# A helical minibinder against the loops and strands of PagL

The target was the lipid A deacylase PagL, a bacterial outer-membrane enzyme that removes an acyl chain from lipid A. The site combined a tryptophan-rich loop, a largely hydrophobic surface of strands and an N-terminal helix.

The target sequence, possibly one domain of the protein: MKKLLPLAVLAALSSVHVASAQAADVSAAVGATGQSGMTYRLGLSWDWDKSWWQTSTGRLTGYWDAGYTYWEGGDEGAGKHSLSFAPVFVYEFAGDSIKPFIEAGIGVAAFSGTRVGDQNLGSSLNFEDRIGAGLKFANGQSVGVRAIHYSNAGLKQPNDGIESYSLFYKIPI

The starting minibinder, 75 residues long: ETIAEAFMRIFKKQQKVFRKKLKKELKKLKEEEKKTGSPAVKEMIELVEEALTDPELFSLMSSSYTLFYIKFYLN

Co-folded model of the target and the binder:
Amino acid sequence: MKKLLPLAVLAALSSVHVASAQAADVSAAVGATGQSGMTYRLGLSWDWDKSWWQTSTGRLTGYWDAGYTYWEGGDEGAGKHSLSFAPVFVYEFAGDSIKPFIEAGIGVAAFSGTRVGDQNLGSSLNFEDRIGAGLKFANGQSVGVRAIHYSNAGLKQPNDGIESYSLFYKIPI
Amino acid sequence: ETIAEAFMRIFKKQQKVFRKKLKKELKKLKEEEKKTGSPAVKEMIELVEEALTDPELFSLMSSSYTLFYIKFYLN
Repeated sequence: MKKLLPLAVLAALSSVHVASAQAADVSAAVGATGQSGMTYRLGLSWDWDKSWWQTSTGRLTGYWDAGYTYWEGGDEGAGKHSLSFAPVFVYEFAGDSIKPFIEAGIGVAAFSGTRVGDQNLGSSLNFEDRIGAGLKFANGQSVGVRAIHYSNAGLKQPNDGIESYSLFYKIPI
Repeated sequence: ETIAEAFMRIFKKQQKVFRKKLKKELKKLKEEEKKTGSPAVKEMIELVEEALTDPELFSLMSSSYTLFYIKFYLN
């Protein structure tokens, strides 16, 4: 039982050795939980230097994402913080000056406590699941929407889980 | 067995499982393409073939599969 969380962390970290990362991007996001608490995220991401599934429609690529999130307090107490890391696959549609994209990924997150907003996560270590969509501009900036879900997958109880539904903006640095 | 050794054993096992799943899916997709001629099915075959032949894509997909497996099946 207790070996599963360290194994999940090692699995997430092992994926870092697979693809080369290039220049970093910085991002900011504002969102809400399923219980209407506010979320504020700052992120660093590194695009992979390879793509696949290249057709006239688009291409498959991705990025490494590292995030810090502040979670507004609620019924379960004061505000909390989280750090997260995930590989994120991106399908980028073809375009001249604007390229639409969709993304999906699974990773891990560590929270500053187990009671976040109105939810009891049961564990400070949780899985991070995300889906998102947006537009990438010719200057490398992008805007989008994202739904992220955190839960410990029933490894500890309770496992209420918590979501962040957000609007994000990303800038190359 | 250390935690790192357990991780490597599970990871190697899941890579083998993932490769088998991709091969099985590839056979299904090729049969569907013969029946329908669907351009969408043809593009899915390309992705699955790239996943089986490109080591970087395979490693990224199998690592994500392993995280998914740990989350949903090892409880």

Helix 1 of the binder lay against the target's N-terminal helix. Helix 2 and the loop after it met target K50, W52 and W53, while helix 3 ran across target W64, F89, I106 and F127.

Every structure and effect described here came from computational prediction, and none was measured. Each candidate was made from the best design so far, called the reference, and compared with it.

## The tryptophan loop and nearby strands

The first candidate combined E46M and E50Q in helix 2. Binder E46 had only grazed target Q54 and T55, while E50 had rested on target W52 and hydrogen-bonded to the backbone of W53. The prediction marked this as probably a better binder, and both mutations were carried forward. M46 packed against target W53 and T55, and Q50 kept the backbone bond but left W52. Methionine's flexible, nonpolar chain plausibly suited the tryptophan better than a carboxylate did, although neither mutation was tested alone.

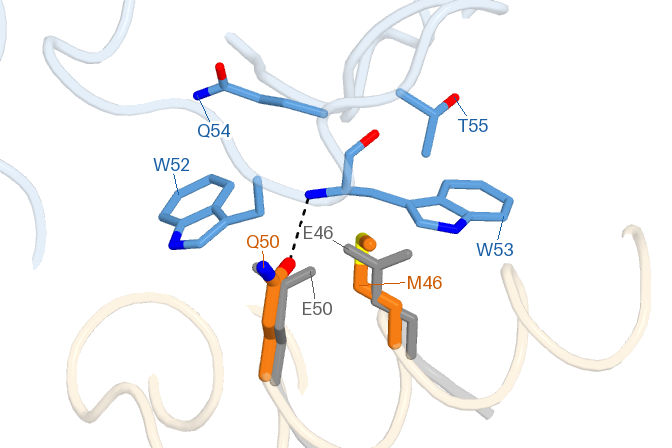
E46M and E50Q beside target W52, W53, Q54 and T55, with old side chains gray, new ones orange and target residues blue. These views use one predicted model apiece and draw its polar contacts as dashes; only those that persist from model to model count as bonds in the text.

Next came L47E with S64Y. Binder L47 had leaned on target W53, and S64 had brushed target P87, F89 and I106. The pair was computationally classed as affinity-reducing and was set aside. E47 still met target W53, adding a backbone hydrogen bond, and Y64 reached target P87, F89 and G105. However, the binder shifted, and its E43, M44 and M46 lost contacts with the loop, which may have outweighed the gains.

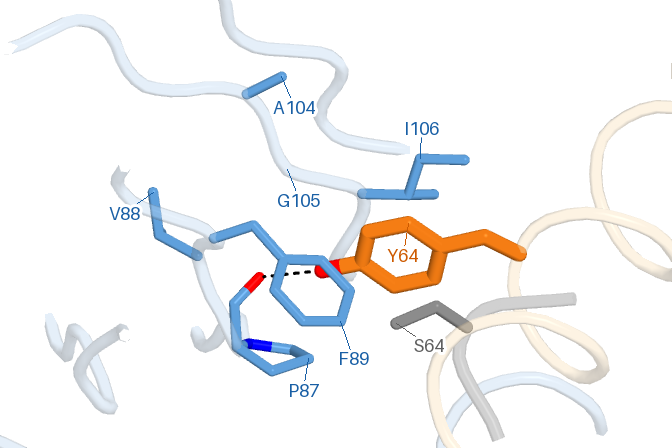
S64Y among target P87, F89, G105 and I106.

## The contact face of helix 3

E56L and K71I replaced charges with hydrophobic side chains. Binder E56 had formed a salt bridge with target K50, close to the like-charged D49. Binder K71 had paired with target D129 and lain against F127 and A153. These mutations were predicted to weaken binding greatly, and the reference stayed. The candidate could not be placed reliably on the target, so no contacts showed which mutation was responsible.

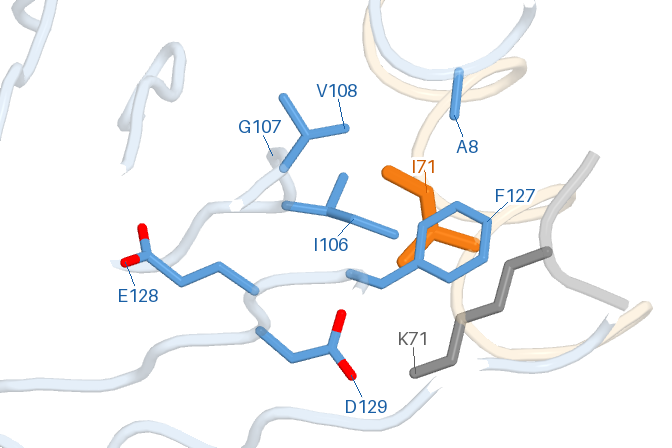
K71I, with the variant laid onto the earlier design's pose, near target I106, F127 and D129.

L57Y and L60Y changed leucines that had touched target W52 and, for binder L60, also target W48, W64 and F89. Relative to the reference, the pair sharply weakened the modelled association and was dropped. No dependable arrangement of the complex emerged. Larger, hydroxyl-bearing rings may have fitted poorly among aromatics that had accommodated leucine.

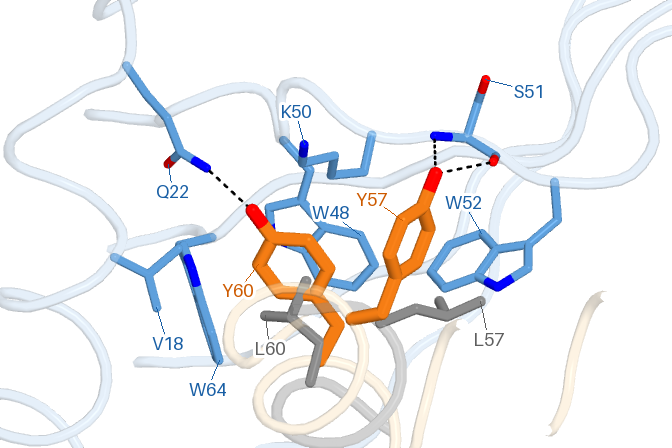
L60Y and L57Y near target V18, W48, W52 and W64.

E56W, on its own, replaced the binder glutamate that had bridged to target K50. I read the prediction as a loss for binding, and the mutation was not kept. The tryptophan spread over target H17, V18, A19, K50 and W52 and hydrogen-bonded to the H17 backbone. That broader surface apparently did not repay the loss of the charge pair.

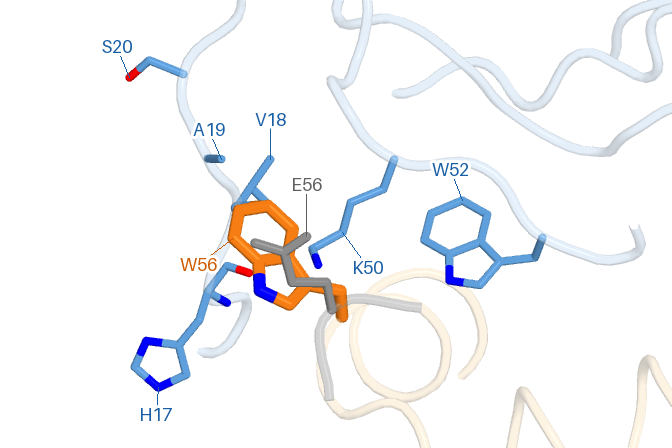
E56W beside target H17, V18, A19, K50 and W52.

Another candidate joined L60I to K71H. Binder L60 had nestled among target W48, W52, W64 and F89, and K71 had met target F127, A153 and D129. By the prediction it was probably a worse binder, leaving the reference unchanged. I60 retained only target W48 and F89. H71 kept its packing and traded the salt bridge for hydrogen bonds to target D129 and S151. Isoleucine, branched close to the backbone, may have filled the aromatic cluster less well, but the effects were not separated.

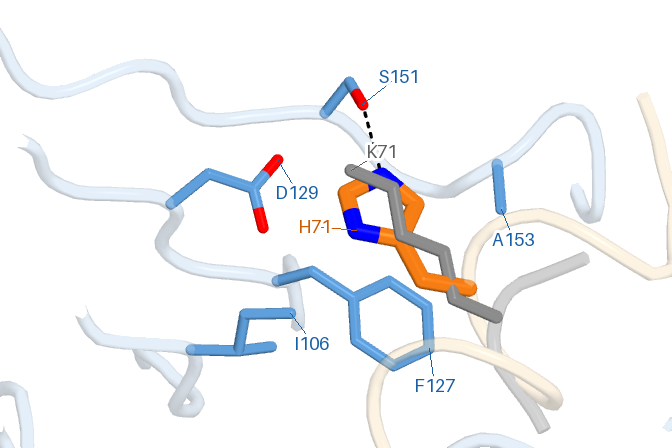
K71H among target F127, D129, S151 and A153.

## Around target W53 and I106

E43K was paired with L74M. Binder E43 had made a backbone hydrogen bond to target W53 and touched T55, while L74 had skimmed target A153 and L155. The computed classification was affinity-reducing, and neither mutation stayed. K43 preserved the backbone bond but lost target T55, and M74 found no lasting partner. The lost packing was a possible cause.

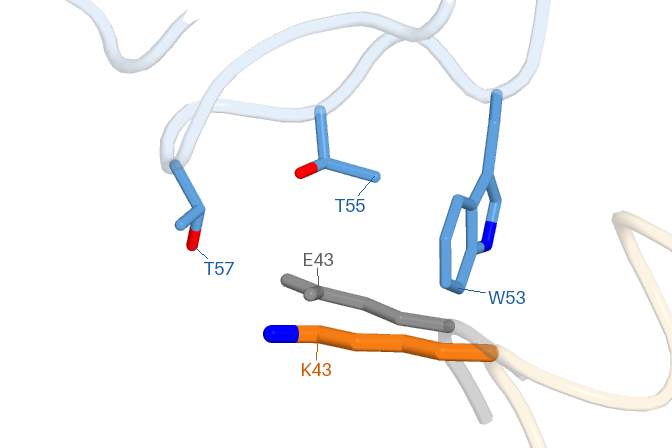
E43K near target W53, T55 and T57.

E43G changed that same loop contact, together with L67K at a binder leucine that had sat on target I106. The pair was expected to weaken binding and was discarded. The pose moved, and G43 kept only the backbone bond. K67 reached target I106 and F127 and formed a salt bridge with D129, while binder K71 lost its packing on target F127. Glycine's poor helix propensity or a charge on a hydrophobic patch could have been responsible.

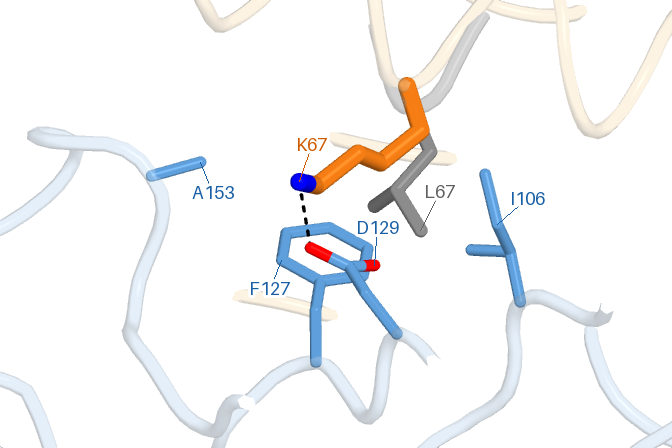
L67K, with the old binder laid onto the new pose, near target I106, F127, D129 and A153.

M61G and I70M followed. Binder M61 had packed against target F89, and I70 had only just reached target F127. Compared with the reference, the predicted association weakened, so both were dropped. G61 scarcely met target F89, and M70 turned to target L7 and A8. Removing a hydrophobic side chain from mid-helix was a likely cost, though the redirected residue 70 may also have contributed.

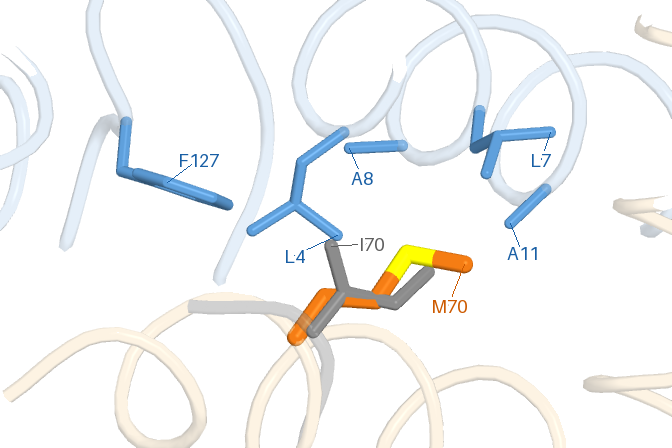
I70M near target L7, A8 and F127.

L47P came with F68Y. Binder L47 had rested on target W53, and F68 had lightly touched target I106. To my eye the computed result was a loss for binding, and the reference held. P47 still contacted target W53 and Y68 remained peripheral, but binder E43 and M44 lost their loop contacts. Proline may have distorted helix 2; the similar losses in the L47E candidate also suggested that leucine helped seat it.

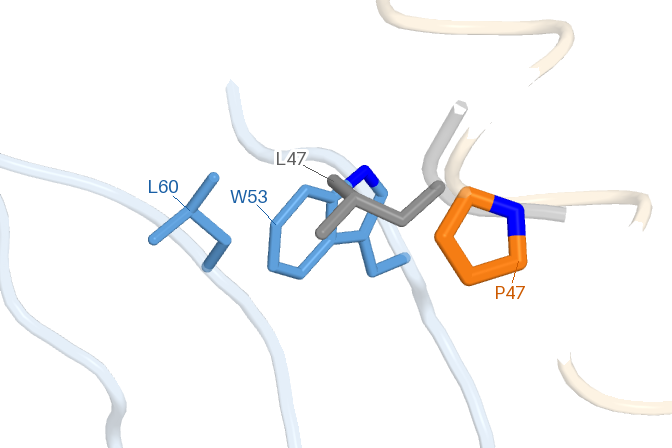
L47P beside target W53 and L60.

## Helix 1, the connecting loop and the central surface

A4F enlarged a helix 1 residue that had no consistent target contact. It was predicted to be probably a neutral change and was not retained. F4 merely grazed target L10, although binder L67 gained contacts with target A11 and A12. The ring presumably sat too far out to bury much surface.

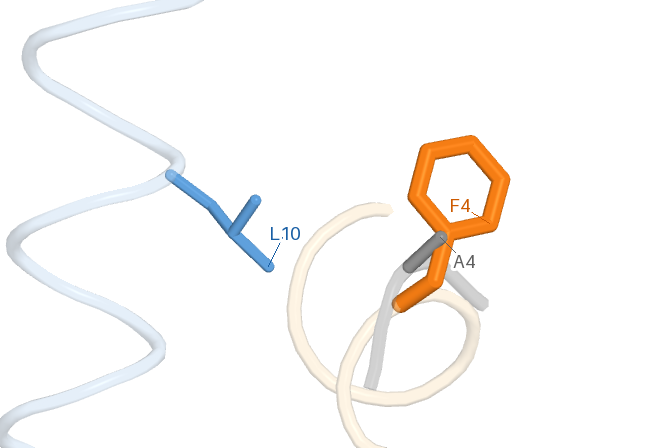
A4F near target L10.

D54Y was combined with I70W. Binder D54, in the connecting loop, had formed a salt bridge with target K50 and both hydrogen-bonded to and packed against W52. Binder I70 had brushed target F127. The prediction classed the pair as strongly affinity-reducing, and it was set aside. Y54 kept only the packing on target W52, while W70 lay against target L7 and A8. The missing polar bonds seemed the likelier cause, though this pair alone could not establish that.

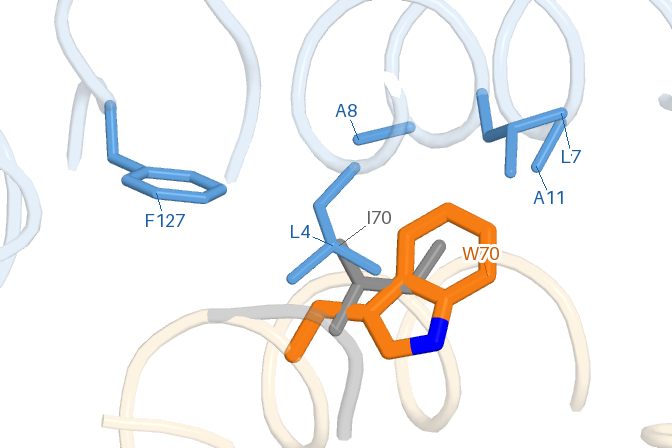
I70W near target L4, L7, A8, A11 and F127.

S63L altered a helix 3 serine that had lacked a steady partner. This mutation was predicted to strengthen binding, and it entered the reference. L63 packed against target W64, probably extending the hydrophobic contact made by binder L60 one turn away.

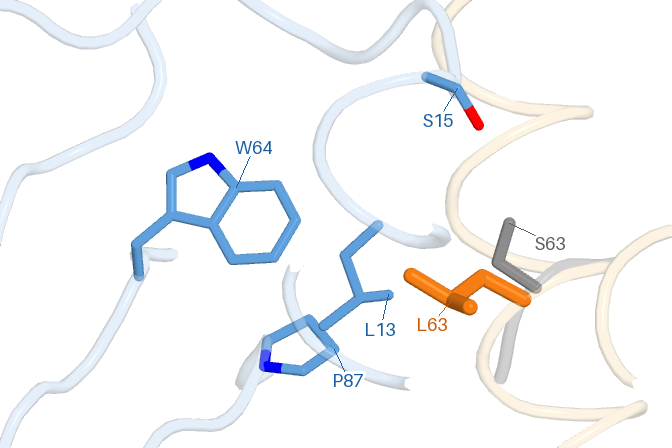
S63L among target L13, S15, W64 and P87.

D54N swapped an acid for an amide where the binder had engaged target K50 and W52. Relative to the new reference, the modelled association weakened greatly, so aspartate stayed. N54 still rested on target W52 but lost both the salt bridge and the hydrogen bond. Because the residues are almost the same size, this single mutation pointed to the carboxylate itself.

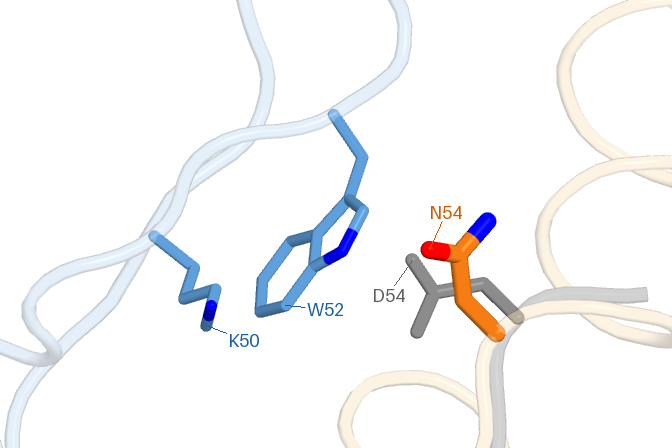
D54N beside target K50 and W52.

## The F127 patch and the interface edges

I3Y was tried with L67V. Binder I3 had made no stable contact in the reference, and L67 had covered target I106. As I saw it, the pair was a predicted loss for binding, and it was not kept. Y3 met target M1 and L4, and V67 touched target V9, I106 and F127, while binder I70 lost target F127. That loss, or valine's weaker helix preference, may have offset the additions.

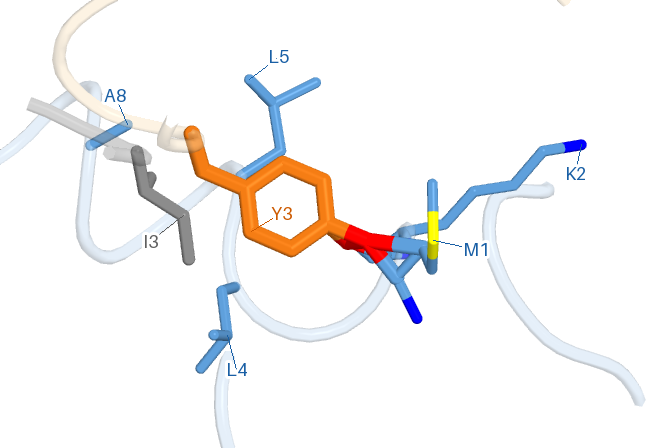
I3Y near target M1, K2, L4, L5 and A8.

P39K was paired with K71E. Binder P39 had no regular target contact, while K71 had packed against target F127 and A153 and bridged to D129. The prediction indicated probably a better binder, and both mutations were kept. K39 just grazed target S56, and binder F68 settled against target I106. E71 preserved the packing but placed a like charge near target D129, so the contacts did not readily explain the gain. Replacing proline may have steadied helix 2, but neither mutation was isolated.

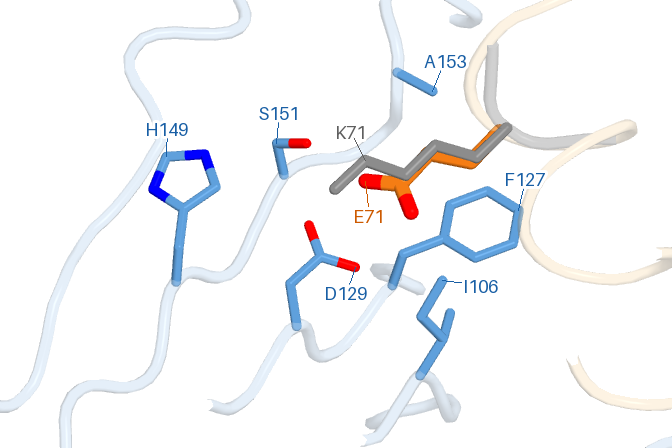
K71E among target I106, F127, D129 and A153.

## The whole interface

The best design in the series carried P39K, E46M, E50Q, S63L and K71E. It was predicted to bind far better than the start, with a confidently modelled interface.

Its sequence: ETIAEAFMRIFKKQQKVFRKKLKKELKKLKEEEKKTGSKAVKEMIMLVEQALTDPELFSLMSLSYTLFYIEFYLN

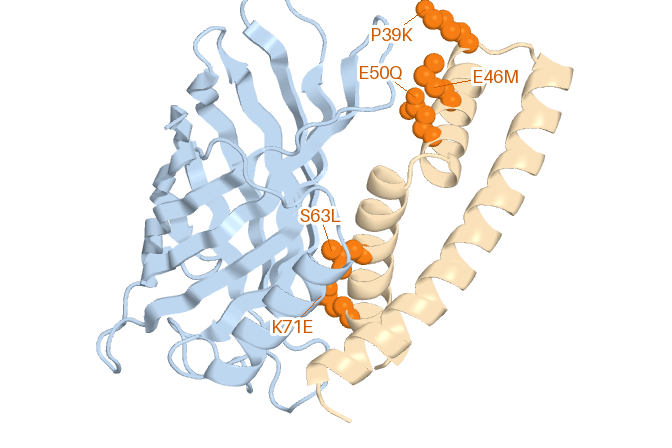
The whole final complex, with the target pale blue, the binder pale orange and side chains that differ from the start as orange spheres.

The predictions favored acidic binder residues facing target K50, above all aspartate at 54, supported by glutamate at 56. Around target W53, they favored nonpolar packing from binder M44, M46 and L47, with backbone-directed hydrogen bonding from E43 and Q50. Along helix 3, the preferred design used leucines at 57, 60 and 63 and methionine at 61 against the target's aromatic cluster, followed by binder L67, F68 and I70 on target I106 and F127. Binder position 71 kept its packing there, but its salt bridge was dispensable, at least alongside P39K.

The predictions disfavored replacing the acids at binder 54 and 56. On the less certain evidence of paired mutations, they also argued against glycine or proline within the contacting helices, tyrosines at 57 and 60, beta-branched residues at 60 or 67, charges at 47 or 67, and longer side chains at 70. Extra contact tended to be favored when it came from a moderately sized hydrophobic side chain that left the binder's seating on the loop intact.